# Reshaping a minibinder against SdhE

The starting design was a 65-residue minibinder that laid its second helix against SdhE, an FAD assembly factor from Gammaproteobacteria. Every structure and binding verdict here came from computation, not experiment.

Target sequence: MTTDEQLASTDVEALRRLRWSCRRGMLELDLLLDAFLKHGFVKLDARGRETFERLLDYPDTTLLQLLMGQMQSSDRDVAHVVEFIRQTARHPS

Starting design: SEEEERLEGYIREYRERYERQREMVEEMRRRGADPEDLRRAEEKLRRFEFLIEILENRLREPRSQ

Folding the sequences together gives this model.
């Protein structure tokens, strides 16, 4: 049987992996993604969270161009999450 | 703190870049520069403004581990 400690450990491990994927070593990306993890990720539905995880697999240069507004995605799900990340950084709450 | 000093340094750097870009945009408008060149220069200005805003928000957040 799974104990509360085992469930909490699993949640911590999942959050740690997510936070690890968000650390890109670039000022702009780290600022935007950190603000999003703190204030915006919790507001995403399942589809949005899946999309965000796909975004984290993008090359750093592509992700930077999207998040800084230099490039637009034709994928509606990606475009929506990108805009939400940008707005979260502007209005962290 | 060390984090706050680092963020303040970035803000100063990007404010200087913003001001230089703003002056360039103003001169481009004054001389009637090519519309596409002007649009790109204005977009770059907005990107600096966006980054400064994010840095300022980060500086104002409560300290975290």
């Amino acid at each position: 049987m799974t104990t509360d400690e085992q469930l909490a450990s699993t949640d911590v491990e999942a959050l740690r992996r997510l936070r690890w994927s968000c650390r890109r070593g670039m000022l702009e990306l780290d600022l935007l993604l950190d603000a999003f993890l703190k204030h915006g990720f919790v507001k995403l539905d399942a589809r949005g969270r899946e999309t965000f995880e796909r975004l984290l697999d993008y090359p750093d240069t592509t992700l930077l161009q999207l998040l800084m507004g230099q490039m637009q995605s034709s994928d509606r799900d990606v475009a929506h999450v990108v805009e939400f990340i940008r707005q979260t950084a502007r209005h962290p709450s | 703190s060390e984090e706050e000093e680092r963020l303040e340094g970035y803000i100063r750097e990007y404010r200087e870049r913003y001001e230089r870009q703003r002056e360039m945009v103003e001169e481009m408008r004054r001389r009637g520069a090519d519309p596409e060149d002007l649009r790109r220069a204005e977009e770059k200005l907005r990107r600096f403004e966006f980054l400064i805003e994010i840095l300022e928000n980060r500086l104002r957040e409560p300290r975290s581990q």

On that helix, the binder's F50 nestled among target residues L32, M68, R86 and R90, while its L51, I54 and L55 covered a patch including SdhE's E28, L31 and L32. The binder's E53, N57 and E61 added polar links, and its first helix reached target L27 through Y10.

## Y14H and I54M

Binder Y14 grazed SdhE's L27 and E28, and I54 rested against its L31, L32 and A89. With histidine and methionine in their places, the design was far less likely to bind, by the model. No reliable complex emerged, so neither replacement could be singled out. The starting design remained the incumbent, the best so far.

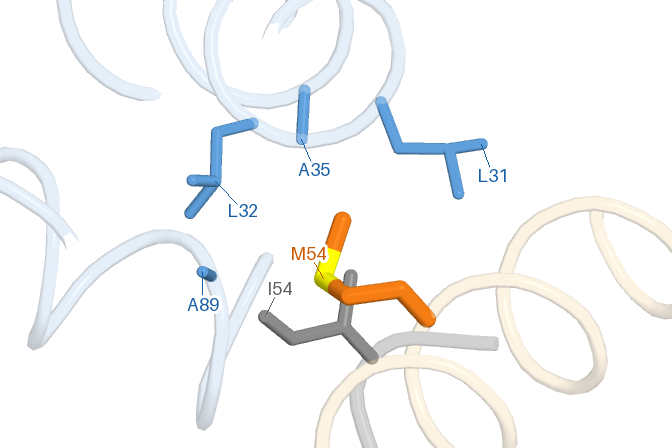
I54M beside target L31, L32 and A89, with the old side chain gray, the new one orange and target residues blue. Throughout, dashed lines are the polar contacts of just the one model drawn; some don't hold up in repeat predictions, and the text doesn't count them.

## L55F

Binder L55, which leaned on target L31, became phenylalanine. This single replacement was predicted to be very harmful, leaving no trustworthy placement on SdhE. Both side chains are hydrophobic, so the ring's bulk or shape was probably the difficulty.

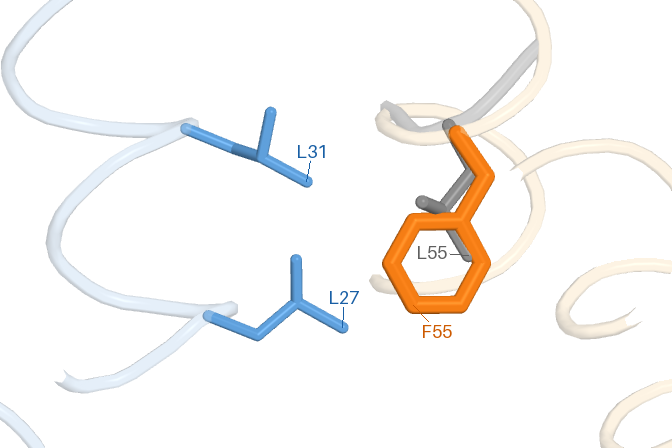
L55F next to target L27 and L31.

## L51M

Methionine replaced binder L51, which lay against target E28. By the model, this design was more likely to bind, and it became the incumbent.

M51 kept the E28 contact and also reached target M68, perhaps because an unbranched, flexible chain can extend where leucine cannot. Elsewhere, binder Y14 gained a hydrogen bond to target E28, while I54 came away from target L31.

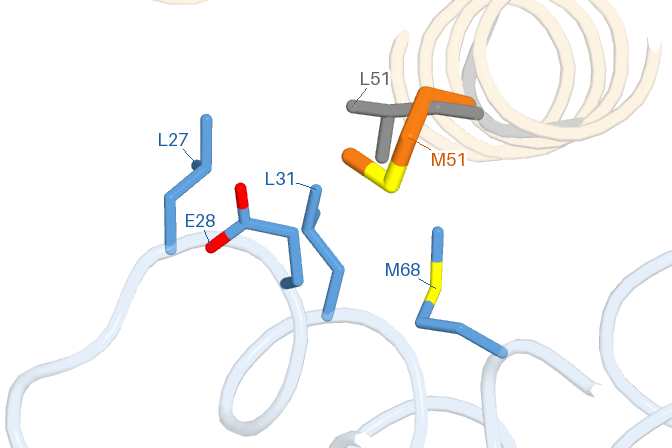
L51M among target L27, E28, L31 and M68.

## Y14K, R47Y, M51K and E61G

In the incumbent, Y14 and E61 hydrogen-bonded to target E28 and H39, respectively. R47 touched SdhE's M68 and Q70, and M51 spanned its E28 and M68. Replacing all four was predicted to be very harmful.

Y47 and K51 kept their predecessors' partners, and K51 even formed a salt bridge with target E28. But K14 and G61 made no lasting contact, and nearby packing on target L31, A89 and P92 thinned. Those losses may have outweighed the new charge pair.

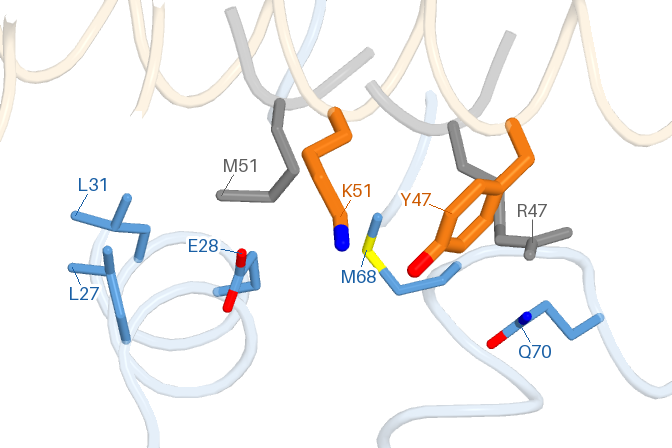
M51K and R47Y with target E28, M68 and Q70.

## L7K, F50H, M51R and I54F

This design changed binder L7, which skimmed target L31, together with F50, M51 and I54, which between them covered SdhE's E28, L32, M68, R86, A89 and R90. The model rated it far less likely to bind and found no dependable pose. Making the hydrophobic center more polar was a plausible cause, though no replacement was isolated.

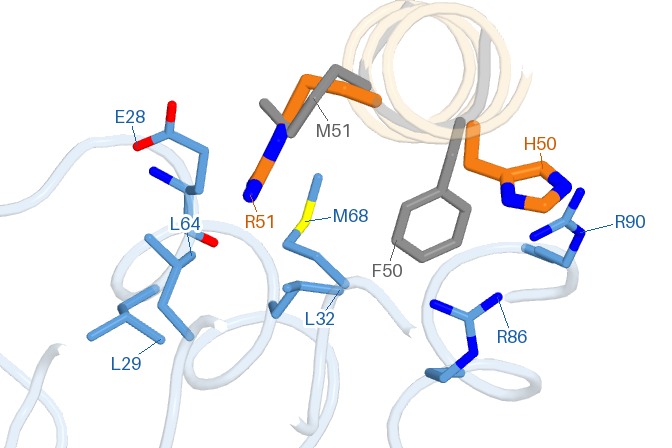
M51R and F50H, laid onto the earlier design's pose, near target E28, L32, M68, R86 and R90.

## L7F, R47V, I54M and N57A

Binder L7 brushed target L31, R47 met target M68 and Q70, and I54 sat on target L32 and A89. N57 hydrogen-bonded to SdhE's backbone at A89 and R90 and touched its P92. Together, the replacements were predicted to be harmful.

F7 and M54 both gained packing on target L31, and V47 kept the arginine's partners. Alanine, however, could not make asparagine's side-chain hydrogen bonds, and the extra hydrophobic contact may not have repaid that loss.

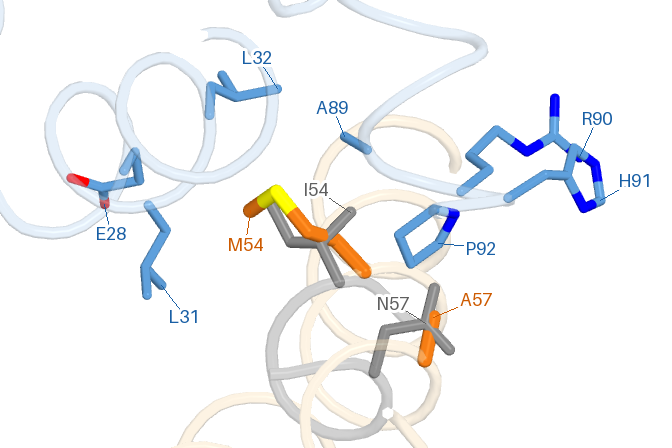
I54M and N57A with target L31, L32, A89, R90 and P92.

## Y10R and R47A

Binder Y10, resting on target L27, became arginine, while R47, against target M68 and Q70, became alanine. The pair was predicted to be helpful and joined L51M in the incumbent.

R10 still touched target L27 and added a salt bridge to E28, and A47 kept both of its position's contacts. The binder shifted, bringing Y14 against target E28 and I54 against target R90, while L55 and N57 lost some contacts. The charge pair, a closer fit allowed by alanine, or both could explain the gain.

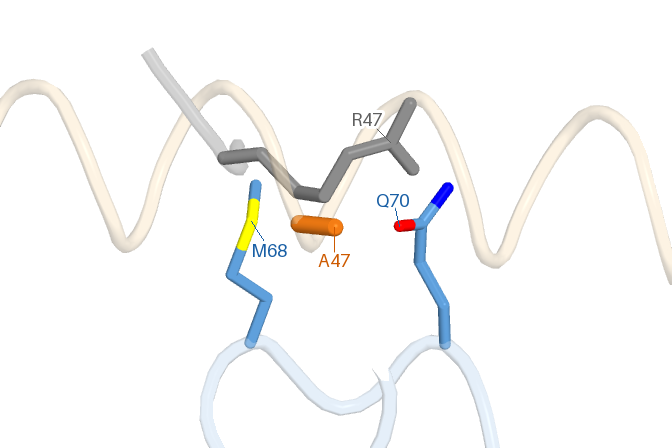
R47A beside target M68 and Q70.

## K44A, R46E, F48L and L55Y

These binder positions were only loosely engaged. K44 grazed target Q70, F48 target M68, and L55 target L27 and L31, while R46 had no regular partner. The resulting design was less likely to bind, by the model.

Y55 settled against SdhE's L27, E28 and L31 and hydrogen-bonded to E28, while L48 lost touch with the target. The contacts mostly grew, so they did not explain the decline.

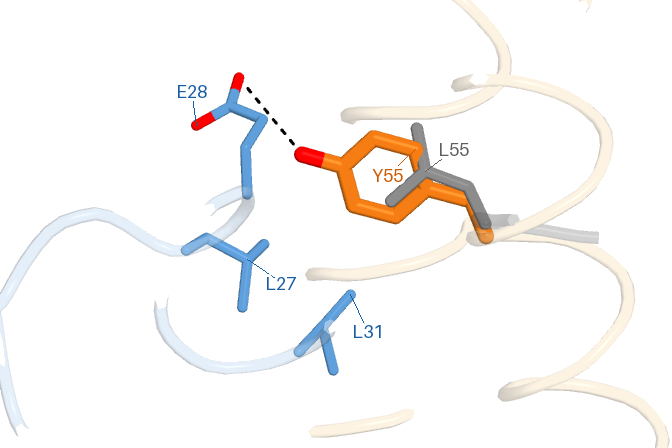
L55Y with target L27, E28 and L31.

## F50L

Leucine replaced the binder's F50, whose ring lay among target L32, M68, R86 and R90. Binding became far less likely, by the model.

Of those partners, L50 retained only R90. Because this replacement came alone, it was good evidence that the ring mattered, probably by filling the space between SdhE's hydrophobic side chains and the long stems of its arginines.

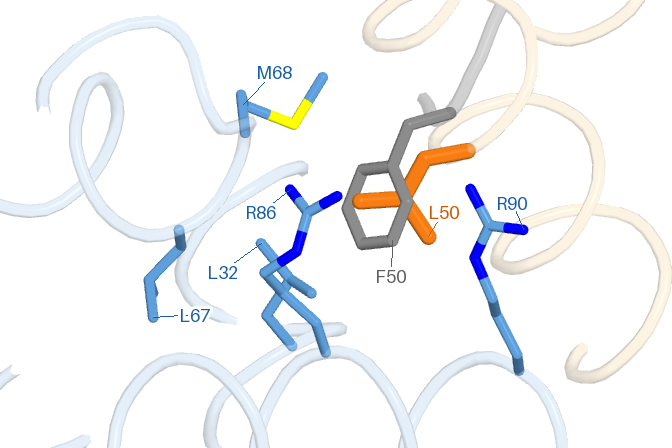
F50L among target L32, M68, R86 and R90.

## R6K

On the binder's first helix, R6 lay against target L27. Exchanging it for lysine was predicted to be harmless but brought no gain, so the incumbent kept arginine. K6 only brushed that leucine, suggesting that this contact contributed little.

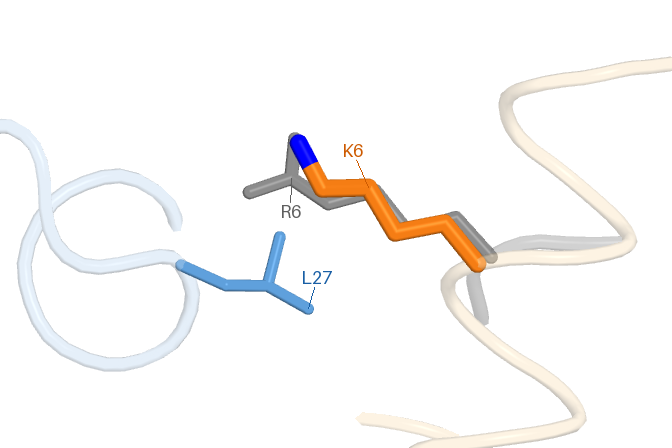
R6K next to target L27.

## M24V and I54V

Valine replaced both binder M24, which had no stable target contact, and I54, which touched SdhE's L32, A89 and R90. The model found this design about as likely to bind as the incumbent, which stayed in place.

V54 held target L32 and A89 but not R90, and binder N57 regained its hydrogen bond to the A89 backbone. Valine branches at the beta carbon, as isoleucine does, and may have preserved the important shape.

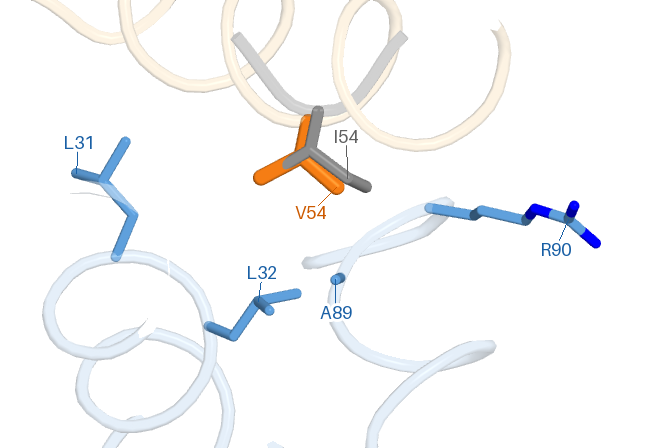
I54V with target L31, L32, A89 and R90.

## R10S, K44S, F50Q and M51Y

Binder R10 paired with target E28, K44 skimmed target Q70, F50 filled the site around target L32 and M68, and M51 spanned target E28 and M68. These replacements were predicted to be highly harmful, and no credible complex formed. Losing the phenylalanine ring could have been enough, judging by F50L, although the others may have contributed.

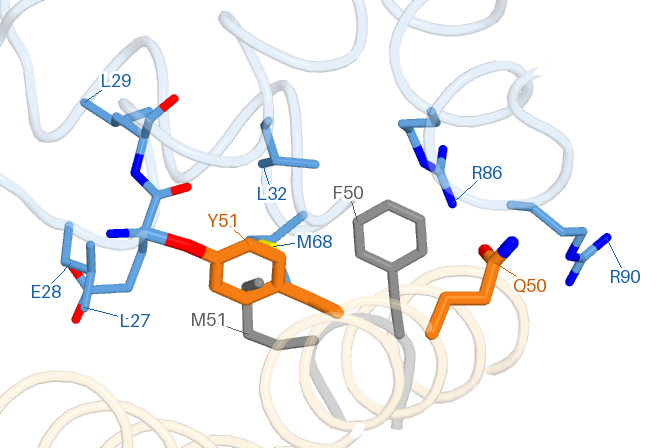
M51Y and F50Q near target E28, L32, M68, R86 and R90.

## R10W, F50W, I54Q and N57Q

Tryptophan replaced binder R10, the partner of target L27 and E28, and the central F50. Glutamine replaced I54, on target L32, A89 and R90, and N57, which lightly touched the last two. By the model, the design was much less likely to bind. With no reliable pose, the cause stayed uncertain, but an oversized ring and a polar group facing target L32 were both candidates.

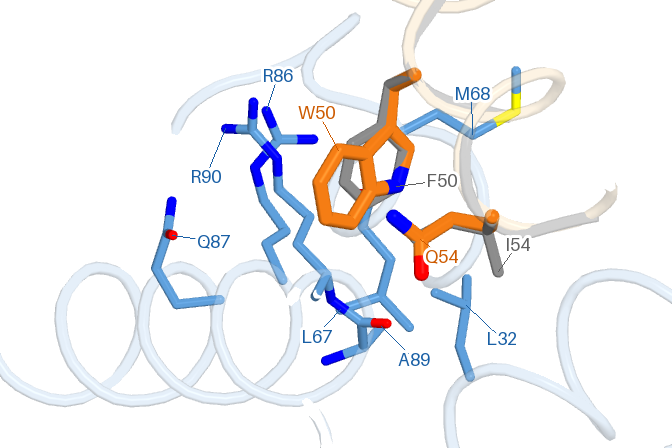
F50W and I54Q, laid onto the earlier design's pose, near target L32, M68, R86, A89 and R90.

## E53Q and I54L

Binder E53 formed a salt bridge with target R90, and I54 touched that same arginine along with SdhE's L32 and A89. The two replacements were predicted to be very harmful.

Uncharged Q53 made no persistent contact, and L54 traded target A89 and R90 for L31. Both positions thus let go of R90, a likely reason for the drop, though their shares could not be separated.

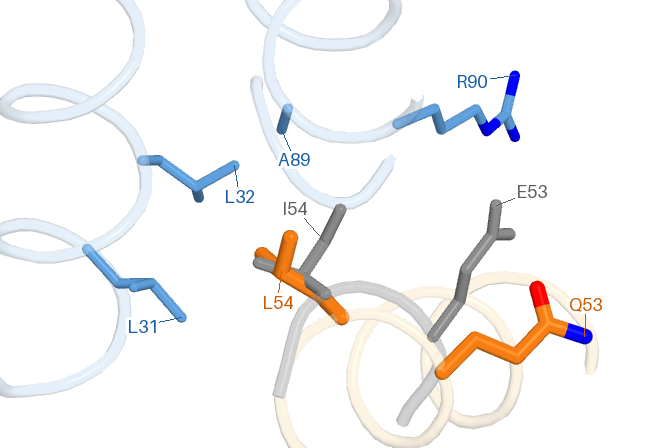
I54L and E53Q with target L31, L32, A89 and R90.

## A47L and R63Y

Binder A47 sat against target M68 and Q70, whereas R63 had no consistent partner. With leucine and tyrosine there, the model judged binding far less likely.

L47 touched the same pair, and Y63 stayed unengaged. However, several contacts elsewhere reverted to their state before Y10R and R47A. This hinted that a larger side chain at position 47 undid the earlier shift, although R63Y could not be excluded.

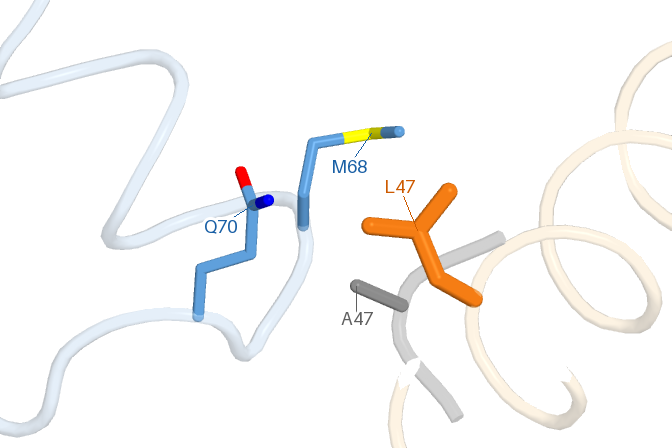
A47L beside target M68 and Q70.

## E43L, K44L, I54V and P62V

Binder E43 and K44 grazed target Q72 and Q70, respectively. I54 rested on SdhE's L32, A89 and R90, and P62 made no regular contact. The set was predicted to be helpful, and this design became the incumbent.

L44 packed against target Q70, and L43 brushed the same loop at G69, Q70 and Q72. V54 kept only target L32, and V62 remained unengaged. Since I54V had made little difference alongside M24V, better packing on the loop was a plausible but unproven explanation.

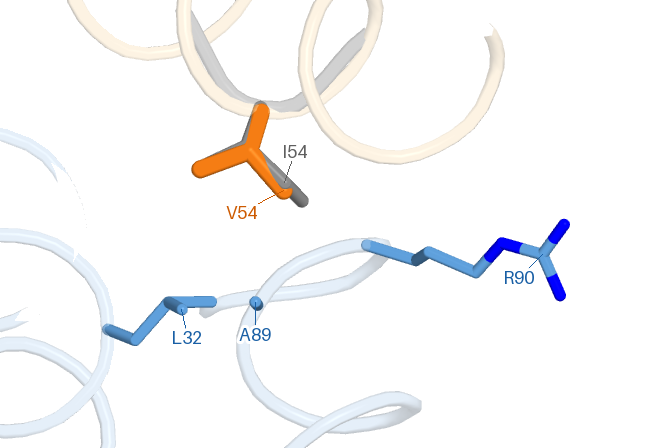
I54V near target L32, A89 and R90.

## The final design

That last design was the best overall and far more likely to bind than the start, by the model. It carried Y10R, E43L, K44L, R47A, L51M, I54V and P62V, and its interface was predicted with confidence.

Final sequence: SEEEERLEGRIREYRERYERQREMVEEMRRRGADPEDLRRAELLLRAFEFMIEVLENRLREVRSQ

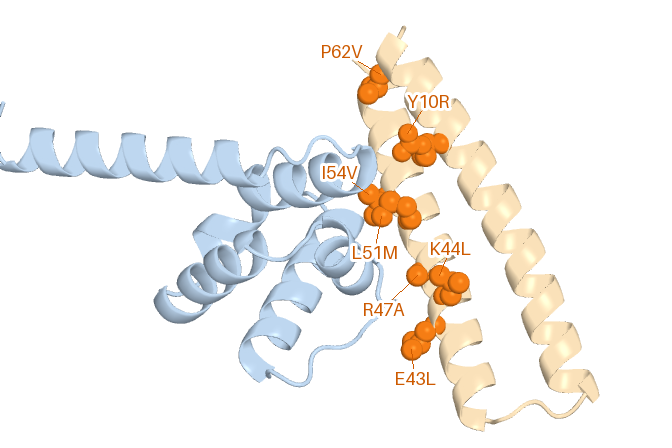
The whole final complex, with SdhE pale blue, the binder pale orange and side chains that differ from the start as orange spheres.

## What SdhE wants from a binder

The predictions favored a closely fitted hydrophobic center on the binder's second helix: phenylalanine at 50 among target L32, M68, R86 and R90, methionine at 51 reaching target E28 and M68, and beta-branched valine or isoleucine at 54 on target L32. Beside target Q70, they favored a small alanine at 47 and leucine at 44, though both arrived with other replacements.

Around that center, the preferred design met target E28 with an arginine at 10 and a hydrogen-bonding tyrosine at 14. It paired glutamate at 53 with target R90 and used asparagine at 57 to hold the target backbone at A89 and R90.

The predictions argued most directly against leucine at binder position 50 and phenylalanine at 55. Combined replacements also cautioned against other substitutes for F50, tyrosine at 55, larger residues at 47, positive or aromatic residues at 51, loss of the charge at 53, and side chains without beta branching at 54. Extra contacts alone were a poor guide, since several designs gained them and still became less likely to bind, by the model.